# Shaping a minibinder against a four-helix bundle copper-binding protein

The target is a four-helix bundle copper-binding protein from Flavobacteriaceae.

Target sequence: MKRKNLIQTLYDCAAHCLNCADKCLTEENLSDMINCIRLDRICASTCIAAANALSVDCPKEDVEKLIAYCEEICSKCGEECAQHENEHCFECAKACKNCAEECSKF

Starting binder sequence: SLEELEEQAKKLKAALKAVRKQMDGDFEKGLKKYVDKNKSLSKEEKKKLKKEIDEEENPMMKDLRELRKLLRAALKAVKKRIKEEKKKAKQ

Co-folded model of the target and the binder:
């Protein structure tokens, strides 16, 4: 599998997370969304960092721990977002689950 | 290439800076502004939520510390490769 597919998945996941965090900030139930927003921001940061690290021809061993952590944080974010019925949370949960799966294949 | 490695180091440094800002409470300051703008919360609910934001330990602090650690390791590895490439160029 080429790194290009994983890189694109990571950037796509980050975009969904940032969008979700932004939309959650204006929700009526904002007090219920705080953890979702925190996880969205951490997941986006992790995914962007992972994609950037993969974009340069670095040995797998230099980046594999970051990718493994990215899988972990994407799973946590996906689980948190799935607890909310908002459309942007559902889309973010889907993106995070897909990203975690692709990270696991690295 | 050396140029690609130096660009990667720059991006990792920026990511590390962003994580450090989140650990310093930058997110919490911004979040309180959005609480004030929220149309559905009463004045009392806004005051209570802002107080909780200030008093609660960030539950994601463990995750931020782990990401910081991993970013530091990745940056160290890239810097090592930059040093190695510069040494080869002198030979």
């Amino acid at each position: 599998m080429k790194r290009k597919n994983l890189i694109q998945t990571l950037y796509d996941c980050a975009a969904h997370c940032l969008n979700c965090a932004d939309k959650c900030l204006t929700e009526e139930n904002l007090s219920d969304m705080i953890n979702c927003i925190r996880l969205d921001r951490i997941c986006a940061s992790t995914c962007i960092a992972a994609a950037n690290a993969l974009s340069v021809d670095c040995p797998k061993e230099d980046v594999e721990k970051l990718i493994a952590y990215c899988e972990e944080i994407c799973s946590k974010c996906g689980e948190e977002c799935a607890q909310h019925e908002n459309e942007h949370c559902f889309e973010c949960a889907k993106a995070c689950k897909n990203c975690a799966e692709e990270c696991s294949k690295f | 290439s050396l140029e690609e490695l130096e660009e990667q180091a720059k991006k990792l440094k920026a990511a590390l800076k962003a994580v450090r800002k989140q650990m310093d409470g930058d997110f919490e300051k911004g979040l309180k502004k959005y609480v004030d703008k929220n149309k559905s919360l009463s004045k009392e609910e806004k005051k209570k939520l802002k107080k909780e934001i200030d008093e609660e330990e960030n539950p994601m602090m463990k995750d931020l510390r782990e990401l910081r650690k991993l970013l530091r390791a990745a940056l160290k590895a890239v810097k090592k490769r930059i040093k190695e490439e510069k040494k080869k160029a002198k030979q």

Every structure and outcome here reflects how a prediction model sees the interface, and none is a laboratory measurement.

## Contacts across the three binder helices

Problem: What does Q8Y+M60L+A73E do to the starting binder, our first incumbent?

Solution: The modelled interface deteriorates. In helix 1, Y8 still lies against target V56 but lacks the glutamine's hydrogen bond to the backbone of target A53. In helix 3, L60 keeps methionine's target partners, R38, L39 and I42, while E73 only grazes target K65. The lost bond may matter, but this step cannot separate the substitutions.

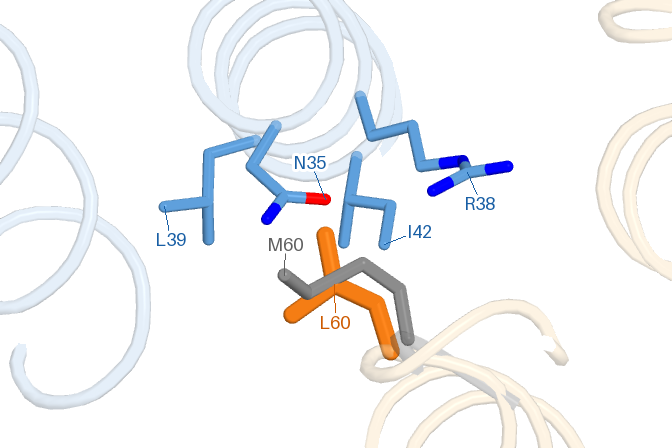
M60L is shown with the old side chain gray, the new one orange, and target N35, R38, L39 and I42 blue. In every panel, a dashed line is a polar contact in that particular model; some don't hold up in repeat predictions, and the text doesn't count them.

Problem: How does the incumbent respond to K11R+L31P+L67M, one substitution in each helix?

Solution: The modelled interface deteriorates sharply. The original residues touch target N52, I34 and T46, respectively, whereas the variant cannot be placed reliably. Proline lacks the backbone hydrogen a helix uses for bonding, so P31 is a plausible suspect.

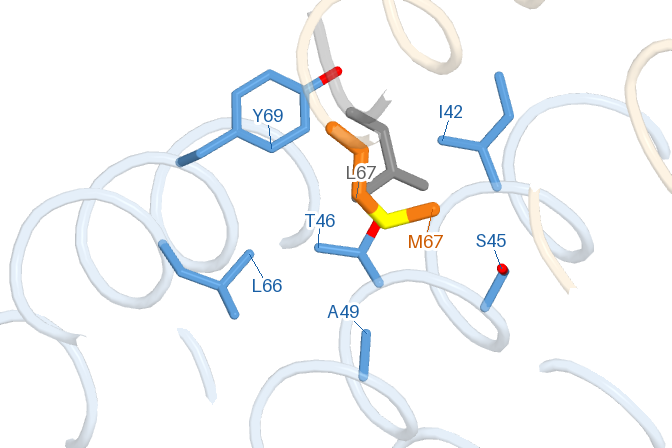
L67M appears among target I42, S45, T46, A49, L66 and Y69.

Problem: What about Y34F+L64K, in helices 2 and 3?

Solution: This step worsens the modelled interface. F34 keeps the tyrosine's contact with target L25 and adds target L30. K64 meets target I42 as leucine does, but brings a charge to a hydrophobic neighbor, which may be costly. The binder's loop also loses its hold on target E27 and E28.

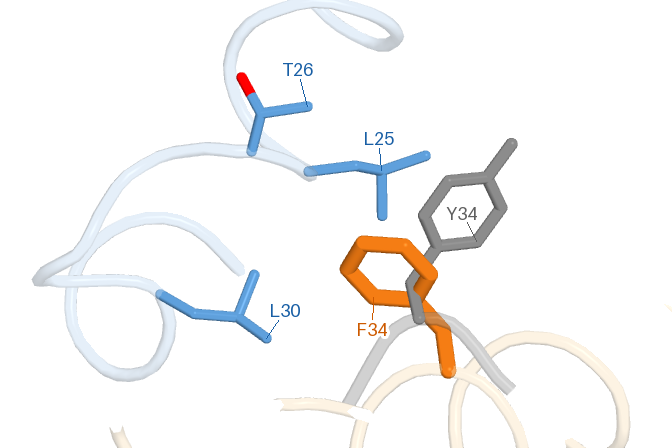
Y34F is drawn beside target L25, T26 and L30.

Problem: What follows from introducing aromatic rings with Q8W+E28W+D63F?

Solution: A large deterioration of the modelled interface follows, leaving its arrangement uncertain. In the incumbent, Q8 bonds to the backbone of target A53, E28 forms a salt bridge with target R38, and D63 engages target Y69 and K76. Trading these polar groups for bulky rings may both remove bonds and crowd the site.

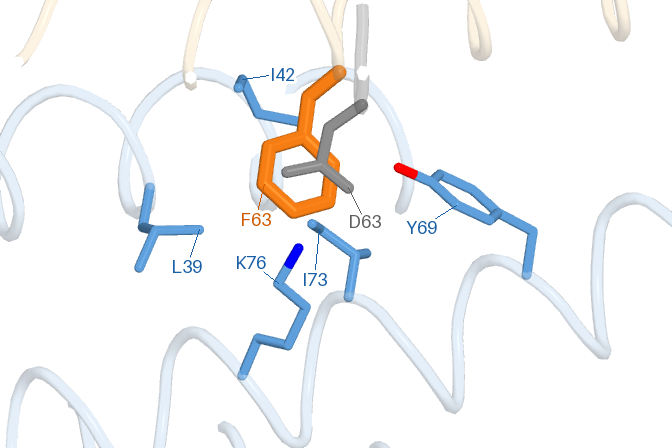
D63F, with the variant laid onto the earlier design's pose, is shown near target L39, I42, Y69, I73 and K76.

Problem: Where does E4N+K11R+F27S take the design?

Solution: The modelled interface deteriorates, and no dependable placement emerges. Beforehand, E4 only brushes target V56, K11 touches target N52, and F27 in helix 2 spreads across target I37, R38 and R41. Serine offers little of that ring's surface, a possible cause, though it does not act alone here.

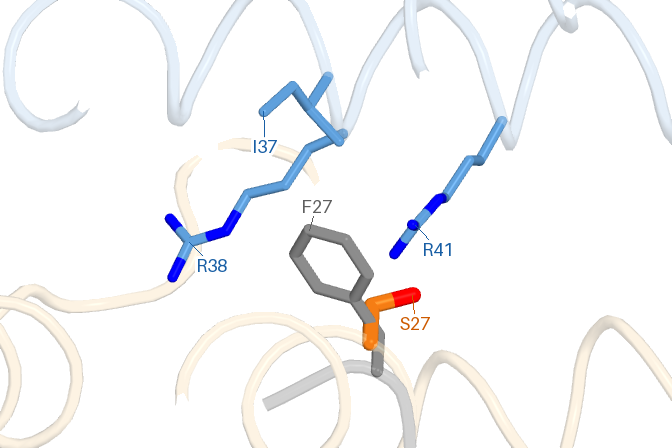
F27S is pictured with target I37, R38 and R41.

Problem: What does K11Y do by itself?

Solution: It makes the modelled interface worse. Tyrosine rests against target N52 just as lysine does, so the local contact explains little. Farther away, binder N58 loses its hydrogen bond to target R38 and binder R81 leaves target P59, hinting that the ring shifts the binder's seating.

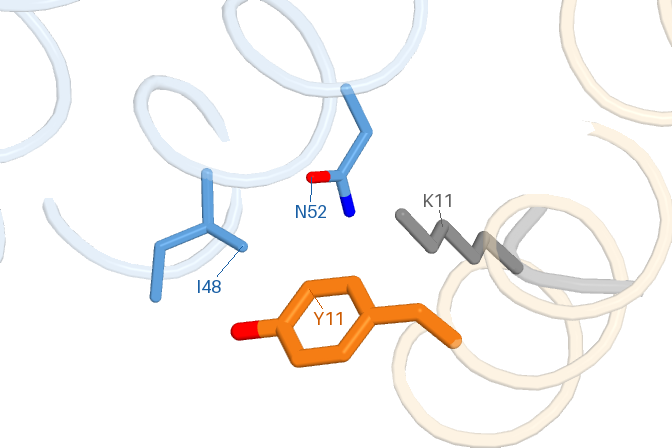
K11Y is shown next to target I48 and N52.

## Around target R38 and R41

Problem: How does P59K+M60L, early in helix 3, fare?

Solution: The modelled interface improves greatly, and this variant becomes the incumbent. K59 takes over proline's contact with target R38, despite their like charges. L60 stays against target R38 and I42 but leaves target L39, while helix 1 gains contacts with target A53 and S55. Since M60L also appears in the unsuccessful first step, removing proline is a tempting explanation, perhaps by letting the helix settle differently. Neither substitution is tested alone, however.

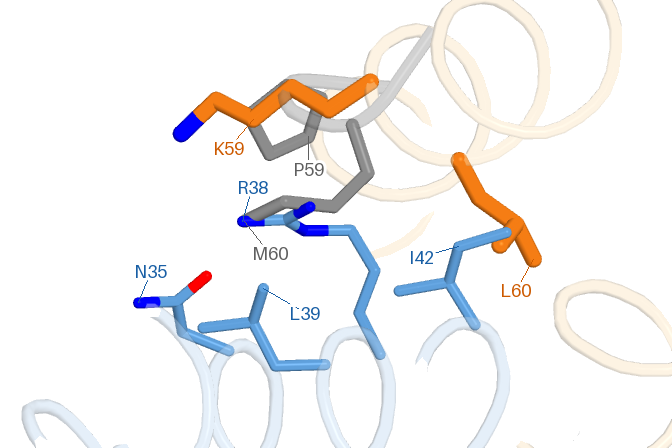
P59K+M60L is drawn with target N35, R38, L39 and I42.

Problem: What happens when F27I+I53Y+L70R is added?

Solution: The modelled interface deteriorates markedly. Position 27 gives up its packing against target I37, R38 and R41, leaving a hydrogen bond from its backbone to that last arginine. Y53 only skims target I34, which isoleucine contacts more fully. R70 keeps leucine's neighbors and bonds to the backbone of target K65, but brings charge near target L66 and Y69. Poorer hydrophobic matching could be the common thread.

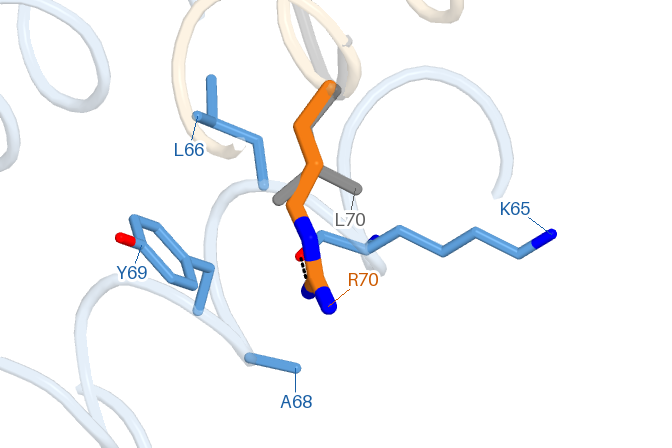
L70R appears alongside target K65, L66, A68 and Y69.

Problem: What comes of rearranging charges with Q22E+E52K+E56A?

Solution: The modelled interface improves, so all three substitutions carry forward. In helix 1, position 22 exchanges a hydrogen bond to target S45 for a salt bridge with target R41. In helix 3, where E52 hardly reaches target S31 and I34, K52 hydrogen-bonds to the serine and lies against the isoleucine. A56 surrenders a salt bridge with target R38 and most of its packing, a loss the gains apparently outweigh.

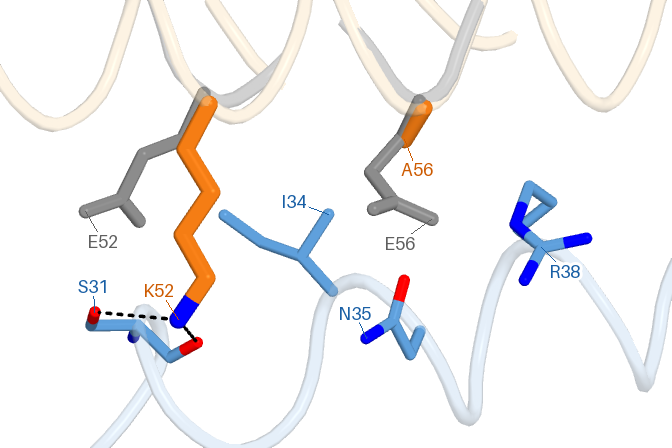
E52K+E56A is shown with target S31, I34, N35 and R38.

## The target stretch from A49 to D62

Problem: Does A15N, in helix 1, change anything?

Solution: The modelled interface holds about level, and the incumbent stays. Asparagine preserves alanine's contact with target A49 and adds hydrogen bonds to that residue's backbone and to target N52. Those bonds may merely repay the cost of taking an amide out of water.

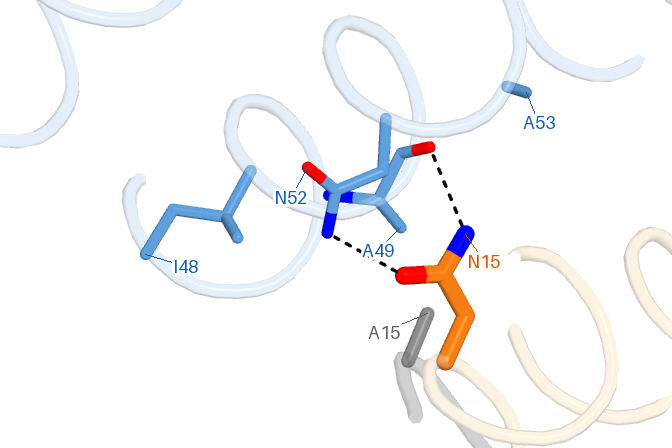
A15N is pictured beside target I48, A49, N52 and A53.

Problem: And R81Y, toward the end of helix 3?

Solution: There is little net change, so R81 is retained. Arginine forms salt bridges with target E61 and D62, whereas tyrosine touches and hydrogen-bonds to the aspartate. Binder K11 also gains a bond to target S55. This acidic edge seems to accept either kind of partner.

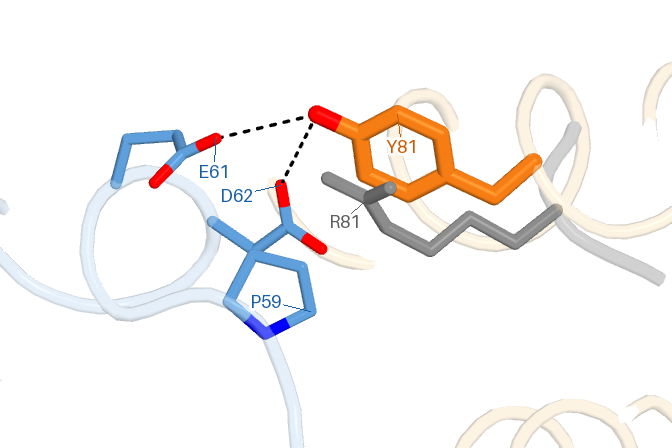
R81Y is drawn near target P59, E61 and D62.

Problem: What is the effect of K11V?

Solution: With this substitution the modelled interface improves, giving a new incumbent. Lysine touches target N52 and S55, while valine touches target N52 and V56. Binder Q8 moves its hydrogen bonding from the backbone of target A53 to that of target V56 and D57, although binder L12 and A15 lose contacts. Given tyrosine's earlier result, a compact hydrophobic group appears to suit this spot better than a ring.

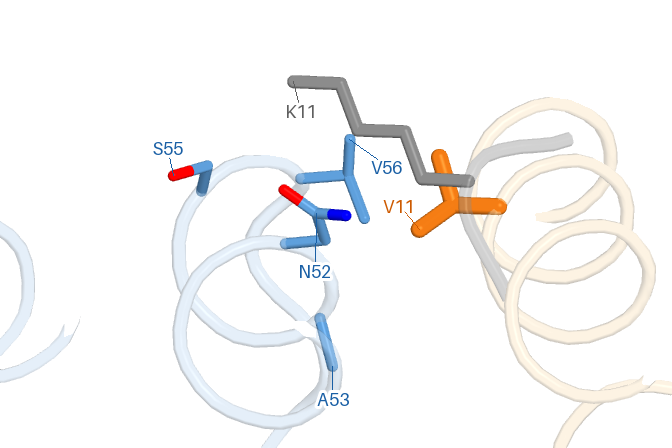
K11V appears with target N52, A53, S55 and V56.

## The hydrophobic center and its flanks

Problem: How does Y34L+L70M compare with the incumbent?

Solution: The modelled interface is essentially unchanged, and neither substitution is kept. L34 still meets target L25, and M70 still meets target K65, L66 and Y69. Both supply nonpolar surface to the same partners, which probably explains the tolerance.

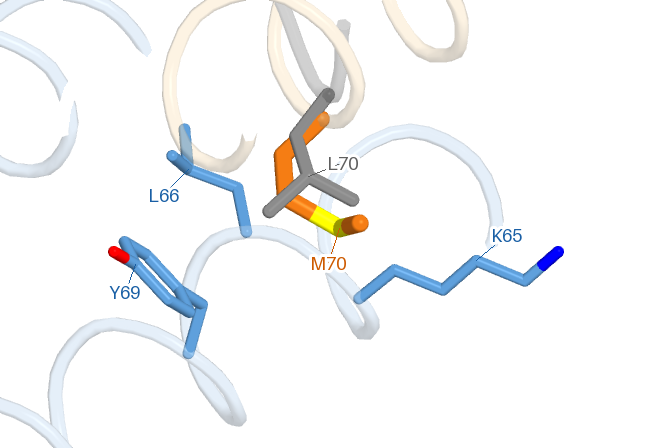
L70M is shown against target K65, L66 and Y69.

Problem: What do the acidic substitutions F27E+A56D bring?

Solution: They bring a deterioration of the modelled interface. D56 sits more firmly against target I34 and R38 than alanine does, and bonds to the backbone of target N35. Yet E27 retains only target R41 among the ring's partners, and binder K52 loses a bond to target S31. Neither acid forms a salt bridge, suggesting that opposite charge alone cannot replace the ring's packing.

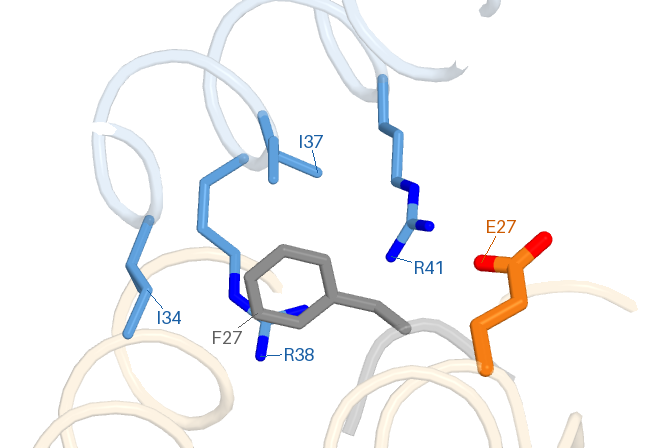
F27E is pictured among target I34, I37, R38 and R41.

Problem: What does D63N+L67F do in the middle of helix 3?

Solution: The modelled interface deteriorates severely. In the incumbent, D63 now forms a salt bridge with target R38, which N63 reduces to a hydrogen bond. F67 adds target A49, L66 and Y69 to leucine's partners, target S45 and T46. Meanwhile, binder L71 loses target A49 and binder F27 loses target R38. Crowding, the missing charge or both could be responsible.

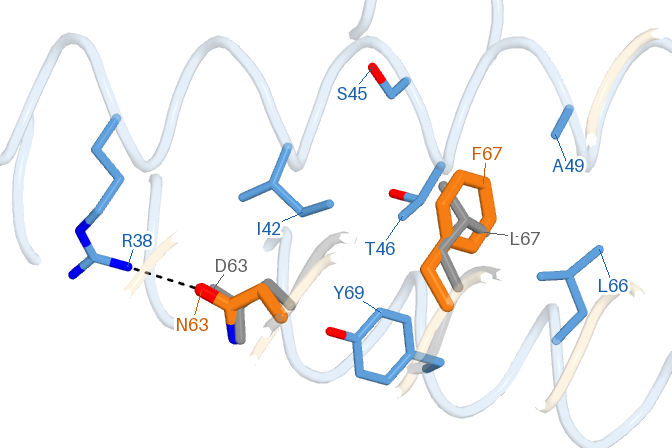
D63N+L67F is drawn with target R38, I42, S45, T46, A49, L66 and Y69.

Problem: How does E4D+E7Y+Q8R, near the start of helix 1, turn out?

Solution: The modelled interface stays much the same, and so the incumbent stands. Position 4 has no lasting target contact either way, and Y7 leans on target V56 as glutamate does. R8 reproduces glutamine's bonds to the backbone of target V56 and D57, so donating hydrogen bonds may matter more here than the donor's identity.

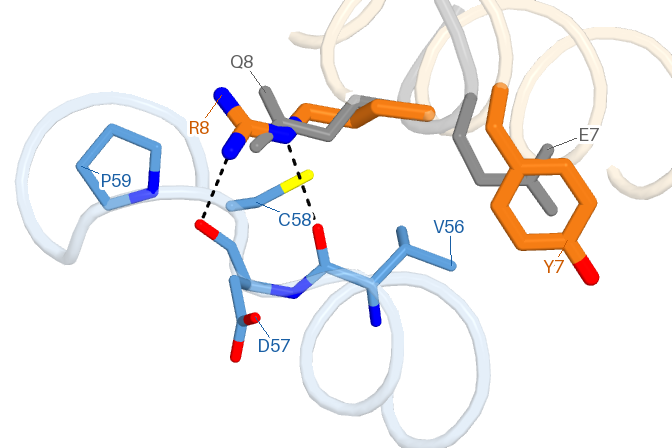
E7Y+Q8R appears beside target V56, D57, C58 and P59.

Problem: Does moving a side-chain branch with L70I matter?

Solution: It makes no appreciable difference to the modelled interface, and L70 remains. Isoleucine covers the same target residues, K65, L66 and Y69, while binder L67 gains contact with that tyrosine. As with methionine, similar size and hydrophobicity seem sufficient.

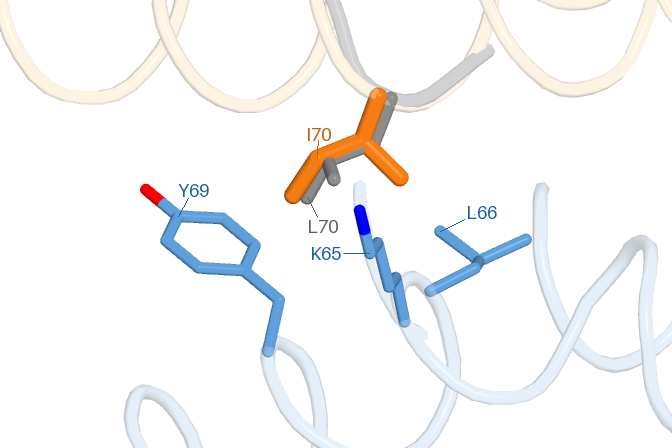
L70I is shown with target K65, L66 and Y69.

## The interface as a whole

The best design carries K11V+Q22E+E52K+E56A+P59K+M60L. Its interface is predicted with confidence and is greatly improved over the start.

Final binder sequence: SLEELEEQAKVLKAALKAVRKEMDGDFEKGLKKYVDKNKSLSKEEKKKLKKKIDEAENKLMKDLRELRKLLRAALKAVKKRIKEEKKKAKQ

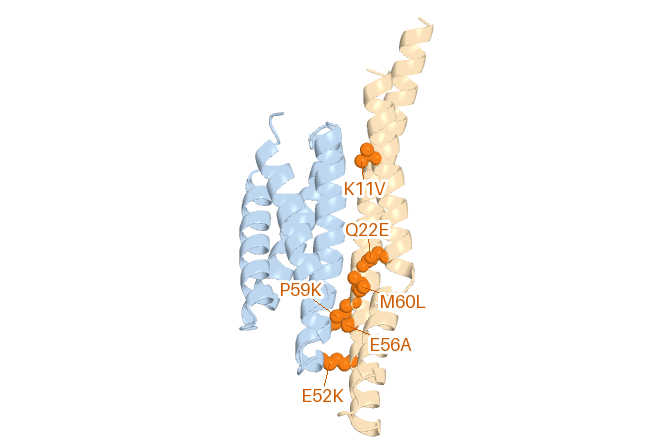
The whole final complex shows the target in pale blue and the binder in pale orange, with side chains that differ from the start as orange spheres.

What, then, does this target want? The predictions favor an aliphatic stripe along binder helix 3: L60 and L64 against target I42, L67 against target S45 and T46, and L70 and L71 around target L66. Position 70 also accepts isoleucine or methionine. On helix 2, they favor F27 lying across target I37, R38 and R41. Every step that replaces this ring fares worse, though always with other substitutions present.

Around that center, the favored design pairs acidic E22 and D63 with target R41 and R38, respectively, and uses K52 to hydrogen-bond to target S31. It has lysine instead of proline at position 59, together with L60. On helix 1, the predictions favor compact, hydrophobic V11 beside target V56, and accept glutamine or arginine at position 8 to bond with the target backbone. Binder position 81 can meet target D62 with arginine or tyrosine.

The predictions argue directly against tyrosine at binder position 11. More tentatively, because the evidence comes from combined substitutions, they discourage proline within helix 2, positive charge at positions 64 and 70, losing the acid at 63, and aromatic bulk at 8 or 67. Extra contacts alone do not ensure stronger predicted binding, so each gain must be weighed against what it displaces.